# Building against a greasy strand and helix groove: lessons from an anti-sigma factor

How does a small protein hold a surface that is mostly oily but edged with charge? The site here joins an exposed strand, rich in hydrophobic side chains, to a groove lined by helices. A binder has to cover the oily parts, satisfy the strand's backbone, and avoid setting like charges against each other at the rim.

The target is the anti-sigma F factor from Thermomonosporaceae, a member of a family that holds sigma factors inactive. Nothing here has been tested at the bench: the structures and the effects of every swap are computed.

Target sequence: MDMNFSLAVPGEAPTIPLVRRVVGDVLRGLGAGEDCVGDLLIALSEACTNAVQHGRGDYEVAGLVDGDSCHLRIMDWGRGASEASLTSDRGDLAESGRGIRIMRALVDEVTIDPATDRGTIVHLRKRLTWRDGAVIRRLDRRLTHSAG

Starting binder, 80 residues: DERSEFLEALLKMFEKLAKEAKEYLKDFFKKRKKRDDDDDDDFHISVEYDLKGNFFIVIFTFKDKDGKEKTIKLRFDFDL

Computed backbone of the complex, before any changes:
């Protein structure tokens, strides 16, 4: 019924289009409609950009598809956050505000939490539409109807 | 058999992911060094799965601009 995926990703800007392709292919492979996937991937790209700009080292993208919605969590470890936040507050605040506005325009829920371990967690939630014959719907129907 | 079709669809999805990732990473790293365009020694994909545990693990391994090995690990869990 529920499907989870997670990616551990090097914190380098060129990995962002690859993450977008991987998440997009997973969602489309499950049968999610193109419009909702497109919106979600744009929001994902903004969140990954924040993770690369504000974090250090790797970042993680975790997804959960829970029947009708996709939840994405983009988690970074800002190991140099105290130094980075001191020097980058002036420029990064303007860019972060623009990215957050884009995310909120495209998905149903955005939360941004400062993690206690000096990281940041961005949570995105988008209700999905499904194509006819979607894999997750066929699988759920088999689990419901087939006793074995 | 319907279960076999599902597993085949998942494997085809991961094969597509592998091909797209390979093409992207080749383009991204082409400026670092002249590489044989037909060789993908710098890029490896492994797929591991367990039907009892209901998971797939896909690991994309590549070399970055400094020649260091990097990985992107995709874990996919499902309930059959």
């Amino acid at each position: 019924m529920d499907m989870n995926f997670s990616l551990a990703v090097p914190g380098e800007a060129p990995t962002i289009p690859l993450v977008r392709r991987v998440v997009g292919d997973v969602l489309r492979g499950l049968g999610a409609g193109e419009d909702c996937v497109g919106d979600l991937l744009i929001a994902l790209s903004e969140a990954c950009t924040n993770a690369v700009q504000h974090g250090r080292g790797d970042y993680e993208v975790a997804g959960l598809v829970d029947g009708d919605s996709c939840h994405l969590r983009i988690m970074d470890w800002g190991r140099g956050a105290s130094e980075a936040s001191l020097t980058s507050d002036r420029g990064d605040l303007a860019e972060s505000g623009r990215g957050i506005r884009i995310m909120r325009a495209l998905v149903d829920e955005v939360t941004i939490d400062p993690a206690t371990d000096r990281g940041t967690i961005v949570h995105l939630r988008k209700r999905l539409t499904w194509r006819d014959g979607a894999v997750i719907r066929r699988l759920d129907r088999r689990l419901t109807h087939s006793a074995g | 058999d319907e279960r076999s079709e599902f597993l085949e669809a998942l494997l085809k999805m991961f094969e597509k992911l592998a091909k797209e990732a390979k093409e992207y990473l080749k383009d991204f790293f082409k400026k670092r060094k002249k590489r044989d365009d037909d060789d993908d020694d710098d890029f490896h994909i492994s797929v591991e799965y367990d039907l009892k545990g209901n998971f797939f693990i896909v690991i994309f391994t590549f070399k970055d601009k400094d020649g260091k090995e990097k990985t992107i690990k995709l874990r996919f869990d499902f309930d059959l």

The starting binder meets the target with one long helix and one strand. The helix lies against target residues such as Leu18, Val22, Val26, Val135 and Leu139. The strand, binder residues 70 to 79, pairs with the target's first strand, where backbone hydrogen bonds join binder residues 73, 75 and 77 to the target's Ala8, Ser6 and Asn4. Each mutant below is compared with the parent sequence, meaning the best design so far.

## 1. M13I

Met13 sits midway along the binder's helix 1. What happens if its long, flexible side chain becomes a shorter, branched one, as in M13I?

The swap is predicted to be neutral, and the parent sequence stays as it is. Met13 touches the target's Val26 and Gly29, while Ile13 keeps only Gly29. Both side chains are hydrophobic, which may be why losing one contact costs so little here.

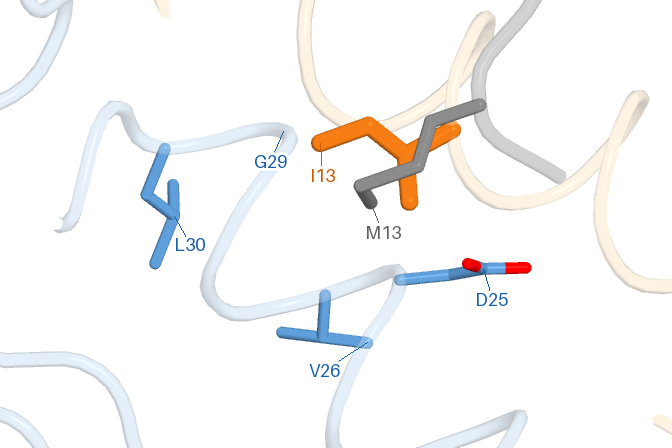
Binder swap M13I, with the old side chain in gray, the new one in orange and the target's Asp25, Val26, Gly29 and Leu30 in blue. Throughout, dashed lines are the polar contacts of just the one model drawn; the text counts only contacts that most of the models share.

## 2. D77E

Asp77 lies on the binder's strand 3, alongside the target's first strand. Does D77E, which lengthens the side chain but keeps its charge, disturb that pairing?

By the score, the mutant is neither superior nor inferior, so the parent sequence is kept. Residue 77 holds the target's Asn4 through a hydrogen bond between the two backbones, and Glu77 still makes it. Since the binder's side chain takes no part in that bond, a modest change in its length plausibly matters little.

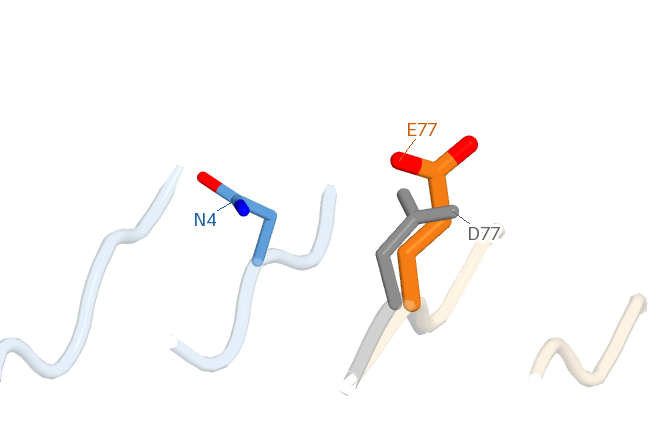
Binder swap D77E beside the target's Asn4.

## 3. L17M/R75M/D77N

Leu17 is on helix 1, while Arg75 and Asp77 are on strand 3. Can a binder take L17M/R75M/D77N together, losing two charges on the strand?

It can: the triple mutant is predicted to be harmless, though no better, and the parent sequence remains. Met17 still covers the target's Val22 and Asp25, as Leu17 does. Residues 75 and 77 keep their backbone hydrogen bonds to the target's Ser6 and Asn4. The unchanged contacts fit the unchanged ranking, although offsetting effects among the three swaps can't be ruled out.

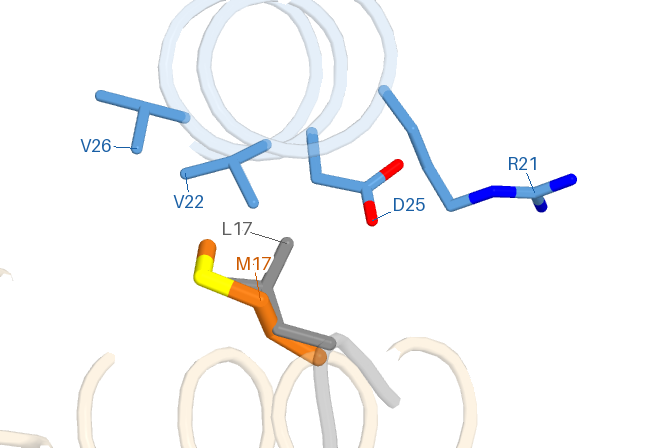
Binder swap L17M near the target's Arg21, Val22, Asp25 and Val26.

## 4. L17A/D37E/K73I

Now Leu17 shrinks, loop residue Asp37 lengthens, and Lys73 on strand 3 trades its charge for a branched hydrophobic side chain. Is L17A/D37E/K73I an improvement?

No, this mutant is predicted to diminish binding, and it is not carried forward. In the parent, Leu17 packs against the target's Val22 and Asp25, Lys73 forms a backbone hydrogen bond with the target's Ala8, and Asp37 has no lasting contact. The mutant's placement is too uncertain to show what replaces these. Lost hydrophobic bulk at position 17 is a reasonable suspect, but the three swaps are not separated.

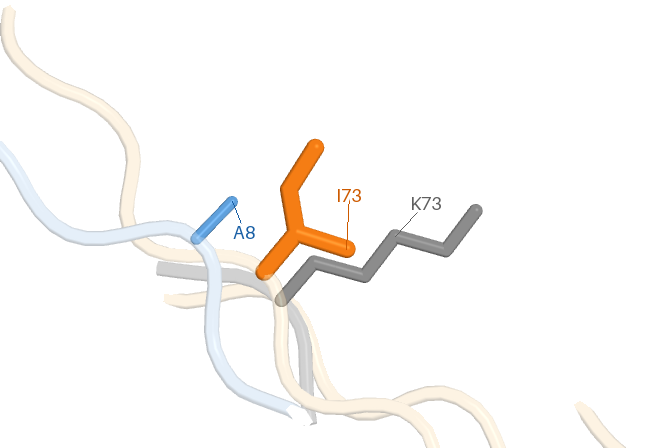
Binder swap K73I beside the target's Ala8.

## 5. L10F/Y24H

Leu10 and Tyr24 are both on helix 1, more than three turns apart. What does L10F/Y24H do, adding an aromatic ring at one position and exchanging one ring for a smaller, more polar one at the other?

The double mutant is predicted to be beneficial, and both swaps enter the parent sequence. Leu10 has no steady contact with the target, whereas Phe10 reaches its Met3 and Val26. His24 keeps the target's Pro17 but gives up Leu18 and the side-chain hydrogen bond to the backbone of Pro14. Nearby, binder Ala21 picks up Leu18, while Met13 loses Gly29 and Phe76 loses Met3. The new hydrophobic surface at position 10 may drive the gain, but the pair is never split.

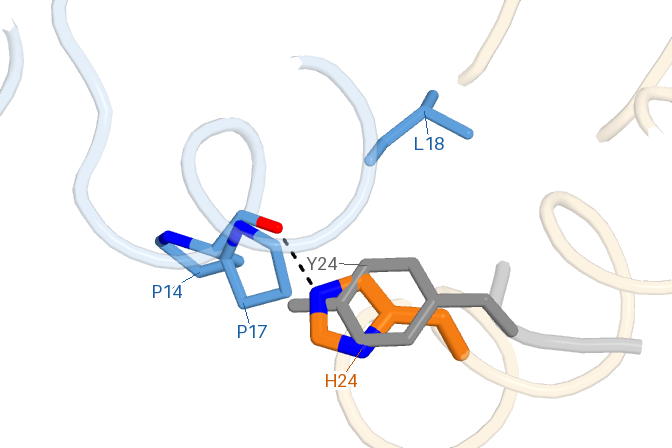
Binder swap Y24H near the target's Pro14, Pro17 and Leu18.

## 6. L74Y

Leu74 is on strand 3, facing the oily heart of the site. Is there room for a larger side chain with a hydroxyl, as in L74Y?

Apparently not, since the mutant is far inferior by the score and the parent sequence stands. Leu74 nestles against the target's Leu7 and Val22. With Tyr74 the complex can no longer be placed reliably, so no new contacts can be read. Tyrosine's extra size and polar hydroxyl both look ill suited to this hydrophobic spot.

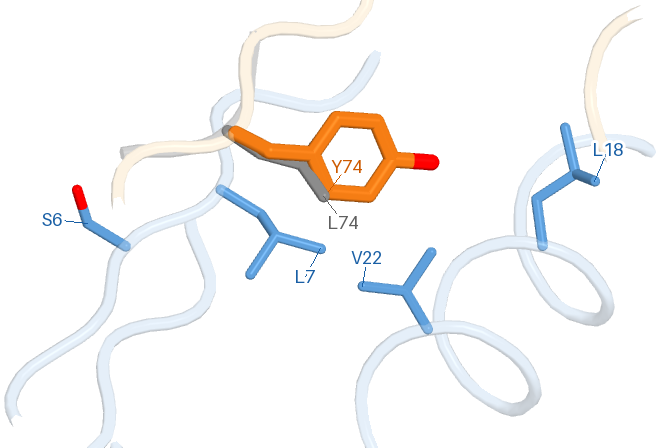
Binder swap L74Y near the target's Ser6, Leu7, Leu18 and Val22.

## 7. F6A

Phe6 is near the start of helix 1. How much depends on its ring, if F6A trims it to a single methyl group?

A great deal, it seems: the swap is predicted to be strongly deleterious, and it is dropped. Phe6 covers the target's Leu30, Val135 and Leu139, three hydrophobic residues. Alanine is too small to cover the same area, which probably explains the loss, though the mutant's own pose is not dependable.

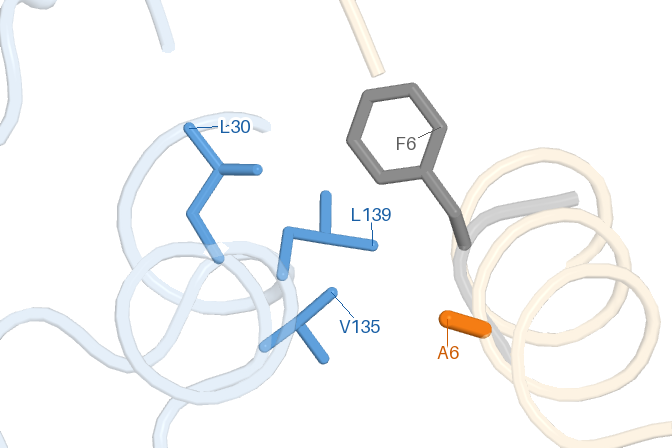
Binder swap F6A, laid onto the parent's pose, with the target's Leu30, Val135 and Leu139.

## 8. K16Y/L17S/I72Y

Lys16 and Leu17 are neighbors on helix 1, and Ile72 is on strand 3. Does K16Y/L17S/I72Y, which adds three hydroxyls, suit the site?

The triple mutant is predicted to be severely harmful, so the parent sequence is unchanged. Leu17 rests on the target's Val22, and Ile72 on its Val9, Pro10 and Thr15, while Lys16 has no steady partner. No trustworthy arrangement emerges for the mutant. Placing polar groups at two hydrophobic contact positions is a likely problem, but each swap's share is unknown.

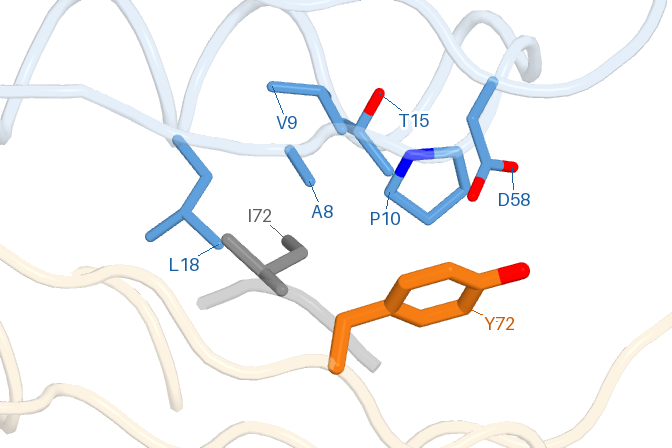
Binder swap I72Y near the target's Ala8, Val9, Pro10, Thr15, Leu18 and Asp58.

## 9. L80I

Leu80 is the binder's last residue, in a loop after strand 3. Does L80I, which merely moves the branch in the side chain, change anything?

Hardly: the swap is predicted to be neutral and the parent sequence carries on. Either side chain leans on the target's Met1. Binder residue Ile72 loses its contact with the target's Thr15, with no visible penalty. Leucine and isoleucine match in size and oiliness, which fits the even result.

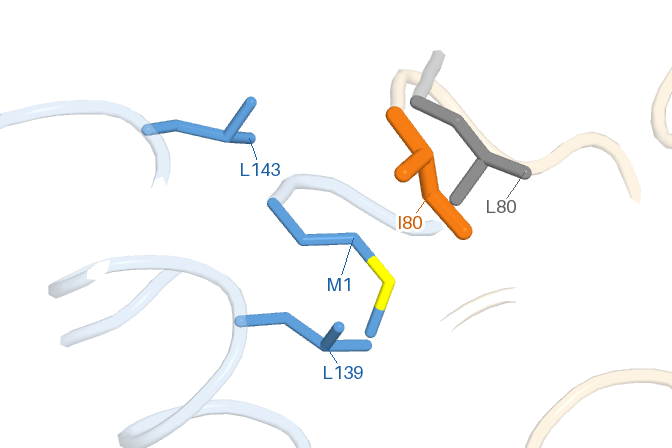
Binder swap L80I near the target's Met1, Leu139 and Leu143.

## 10. L17A

What if Leu17, on helix 1, is cut back to alanine with nothing else altered, as in L17A?

The mutant is predicted to be deleterious, and Leu17 stays in the parent sequence. Leu17 contacts the target's Val22, whereas Ala17 touches Asp25 instead. Around it, binder Met13 exchanges the target's Asp25 for Gly29, and His24 gains Arg21. These additions do not make up the difference, perhaps because the small alanine leaves oily surface on Val22 uncovered.

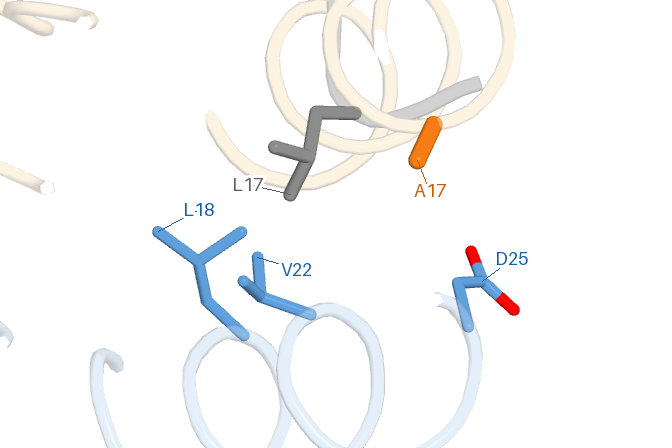
Binder swap L17A near the target's Leu18, Val22 and Asp25.

## 11. E5R/F6Y

Glu5 and Phe6 are neighbors near the start of helix 1. Can E5R/F6Y reverse a charge and add a hydroxyl to the ring without harm?

This mutant is predicted to diminish binding greatly, and neither swap is kept. Glu5 forms a salt bridge with the target's Arg138, and Phe6 packs against Leu30, Val135 and Leu139. Arg5 would bring positive charge toward positive charge, a plausible source of trouble. The mutant's contacts cannot be read with confidence, and the part played by Tyr6 is not isolated.

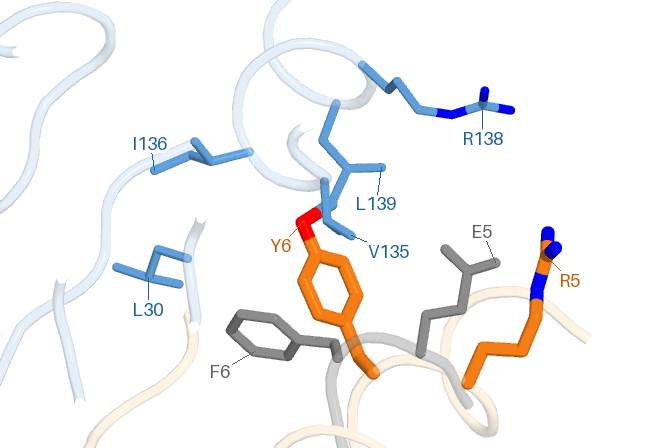
Binder swaps F6Y and E5R near the target's Leu30, Val135, Ile136, Arg138 and Leu139.

## 12. L74F/F78Y/D79S

All three positions are on strand 3. Does L74F/F78Y/D79S, with a bigger ring, an added hydroxyl and one charge fewer, hold the target better?

The mutant is inferior by the score, and the parent sequence is retained. Yet the contacts look richer. Phe74 keeps the target's Leu7 and Val22 and adds Phe5 and Val26; Tyr78 keeps Met3; Ser79 gains a backbone hydrogen bond with Asp2. Elsewhere, binder Phe76 gains the target's Met3 and Leu80 gains Leu143, while Phe6 loses Leu30. The contacts do not account for the drop, a reminder that more touching is not always better.

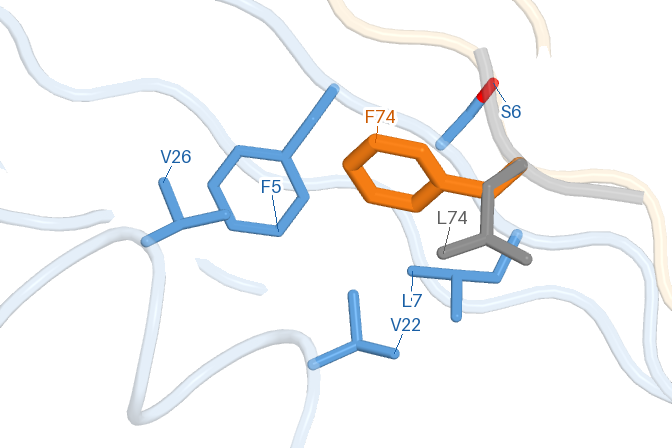
Binder swap L74F near the target's Phe5, Ser6, Leu7, Val22 and Val26.

## 13. K31I/K73I/L80W

Lys31 is toward the end of helix 1, Lys73 on strand 3, and Leu80 at the chain's end. What comes of K31I/K73I/L80W, which removes two positive charges and adds a large aromatic side chain?

The triple mutant is predicted to boost binding, and all three swaps join the parent sequence. Trp80 keeps the target's Met1 and also reaches Leu139. Ile73 preserves the backbone hydrogen bond with the target's Ala8, and residue 31 lacks a steady contact before and after. Two contacts disappear, from binder Ile72 to the target's Thr15 and from Leu74 to Val22. Trp80's broader hydrophobic reach may help, but the three swaps are not told apart.

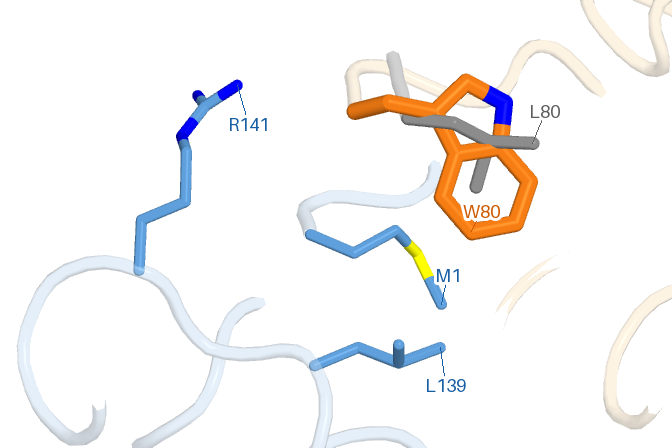
Binder swap L80W near the target's Met1, Leu139 and Arg141.

## 14. E2P/F6K/F76Y

Glu2 and Phe6 are on helix 1, and Phe76 is on strand 3. Will the interface tolerate E2P/F6K/F76Y, which removes one negative charge, adds a positive one and puts a hydroxyl on a ring?

It is predicted to be badly harmed, and the parent sequence is unaltered. There, Glu2 makes a salt bridge with the target's Arg138, Phe6 covers Met1, Leu30, Val135 and Leu139, and Phe76 rests on Phe5 and Val26. The mutant gives no pose worth interpreting. A charged lysine among hydrophobic residues is one likely fault, though the blame cannot be divided.

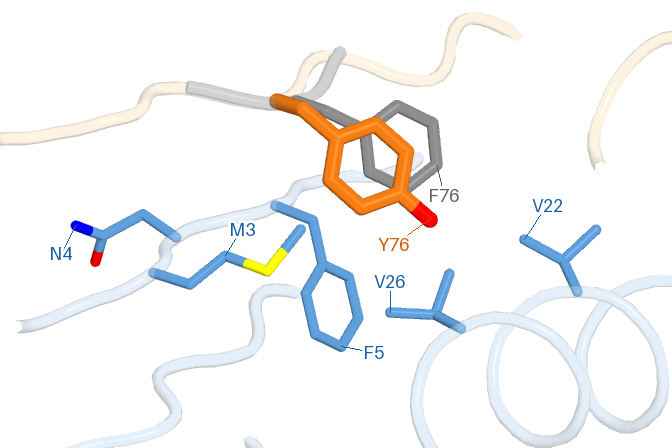
Binder swap F76Y near the target's Met3, Asn4, Phe5, Val22 and Val26.

## 15. K70L/L74R

Lys70 opens strand 3, and Leu74 lies at its middle. What if the charge moves inward, as in K70L/L74R?

The double mutant is far inferior by the score, and the parent sequence keeps both original residues. Lys70 packs against the target's Pro10 and forms a salt bridge with Glu12; Leu74 sits on Leu7. Leu70 cannot form that salt bridge, and Arg74 would bring charge to an oily patch. Either could hurt, but the swaps come together and their pose is unclear.

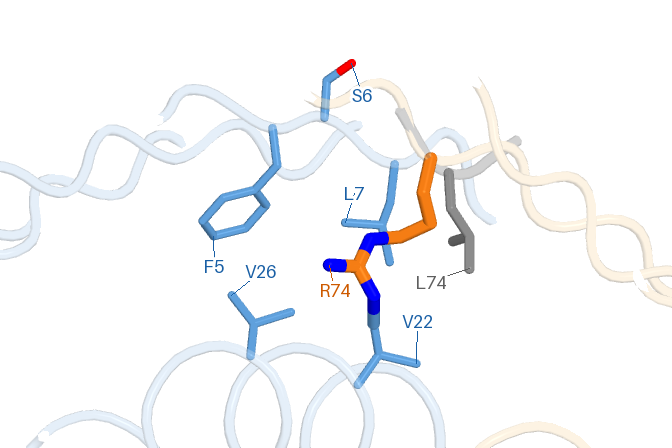
Binder swap L74R near the target's Phe5, Ser6, Leu7, Val22 and Val26.

## 16. F78Y

Phe78 is near the end of strand 3. Does a single added hydroxyl matter there, in F78Y?

The swap is predicted to be harmful, and Phe78 is retained. Locally this is puzzling, because Tyr78 keeps the target's Met3 and adds Met1, and binder Leu74 gains Val22. Even the closeness of like charges between binder Asp79 and the target's Asp2 disappears. One loss stands out: His24 no longer makes its side-chain hydrogen bond to the backbone of the target's Pro14. That may contribute, but the contacts give no firm explanation.

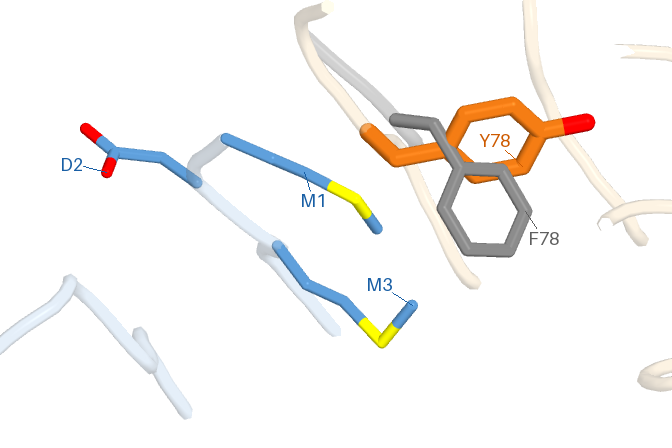
Binder swap F78Y near the target's Met1, Asp2 and Met3.

## 17. M13I

Helix residue Met13 now has Phe10, His24 and Trp80 among its fellow residues in the binder. Does M13I behave as it does in the starting design?

This time the swap is predicted to be beneficial, and Ile13 enters the parent sequence. Met13 contacts the target's Val26, whereas Ile13 contacts Gly29, and binder Phe78 gains Met1. The same swap is neutral in the starting design, so its value seems to depend on the surrounding sequence. The modest change in contacts does not fully explain why.

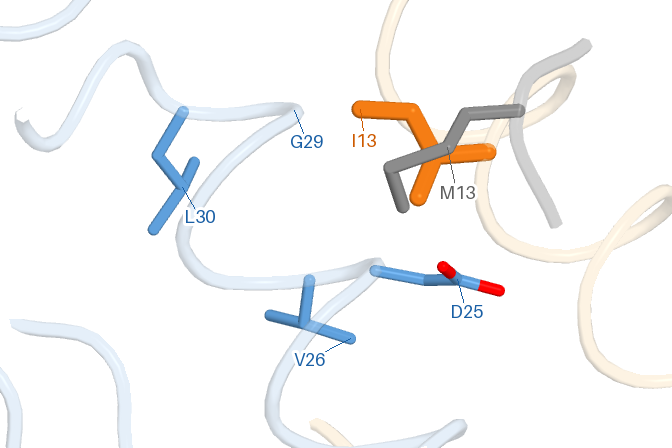
Binder swap M13I in the later parent, near the target's Asp25, Val26, Gly29 and Leu30.

## 18. E2D/F28Q

Glu2 and Phe28 lie toward opposite ends of helix 1. Can E2D/F28Q, a shorter acid with a polar side chain in place of a ring, improve matters?

The mutant is predicted to be neutral, so the parent sequence is not updated. Asp2 settles against the target's Arg138 and Leu139, with a salt bridge to Arg138, where Glu2 makes only slight contact. Gln28 still packs on Pro14. Binder Glu5 gains Val135 and a salt bridge with Arg138, and Phe6 gains Ile136, but Phe10 loses Met3. Gains and losses may offset one another, though the two swaps are not separated.

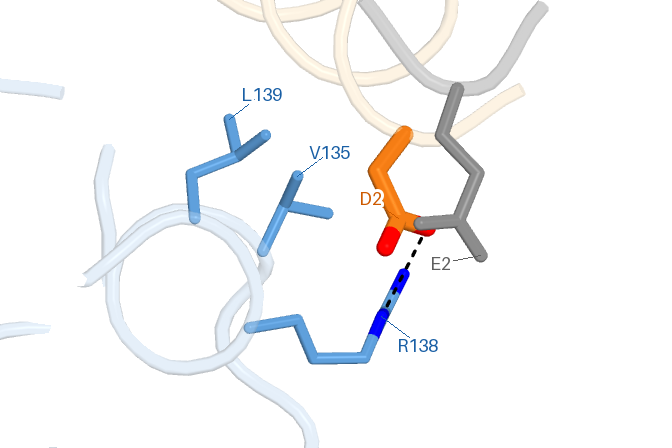
Binder swap E2D near the target's Val135, Arg138 and Leu139.

## 19. L17A/D77E

Leu17 is on helix 1 and Asp77 on strand 3. What does L17A/D77E do when the two swaps are combined in the current parent?

The pair is predicted to be strongly deleterious, and the parent sequence survives intact. Glu77 keeps its backbone hydrogen bond with the target's Asn4. Leu17 only grazes Val22, Asp25 and Val26, and Ala17 grazes just the first two; binder Phe10 also loses Met3. In earlier parents L17A alone is harmful and D77E alone is neutral, so the lost bulk at position 17 is the likelier culprit. Such small contact changes still do not explain so large a drop.

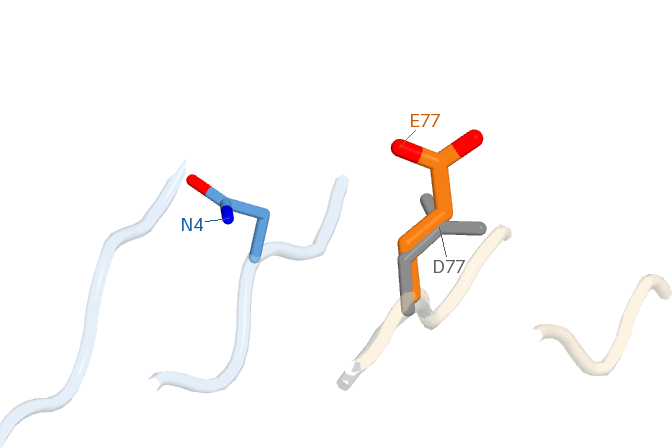
Binder swap D77E in the later parent, beside the target's Asn4.

## The design that remains

The best design is the parent sequence after the second M13I mutant. It carries L10F, M13I, Y24H, K31I, K73I and L80W, and is predicted to be far superior to the starting binder.

Final binder: DERSEFLEAFLKIFEKLAKEAKEHLKDFFKIRKKRDDDDDDDFHISVEYDLKGNFFIVIFTFKDKDGKEKTIILRFDFDW

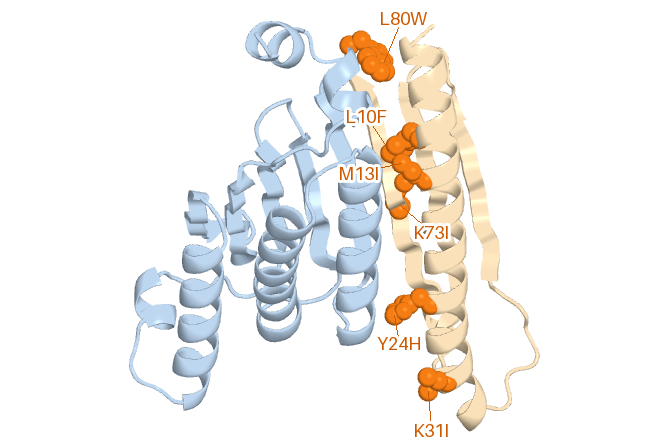
The whole final complex, with the target in pale blue, the binder in pale orange and the side chains that differ from the start as orange spheres.

## What this target wants from a binder

The predictions favor a hydrophobic helix face. Position 6 looks best as phenylalanine, set against the target's Met1, Leu30, Val135 and Leu139: alanine alone is strongly harmful, and the mutants carrying tyrosine or lysine there also fail. Position 17 favors leucine, with methionine apparently tolerated; alanine is harmful alone. Phenylalanine at 10 and histidine at 24 arrive together in a gain, so their separate worth is open. Isoleucine at 13 helps only in the later parent.

On the strand, position 74 favors leucine against the target's Leu7. Tyrosine is strongly harmful there, and mutants including phenylalanine or arginine also lose. Position 78 favors phenylalanine over tyrosine, for reasons the contacts leave unclear. Positions 73, 75 and 77 pair through their backbones, and the side chain at 77 appears flexible among aspartate, glutamate and asparagine. Isoleucine at 73 appears in one losing mutant and one winning one, so it has no clear verdict. At the chain's end, tryptophan at 80 comes with a gain, while leucine and isoleucine are equivalent.

At the rim, charge should complement the target: acids near Arg138, and a lysine at 70 near Glu12. The evidence for both is indirect, since the mutants that disturb them carry other swaps too. What the predictions most consistently disfavor is shrinking the hydrophobic anchors at 6 and 17, or placing polar or charged groups where the binder's helix and strand meet the target's oily surface.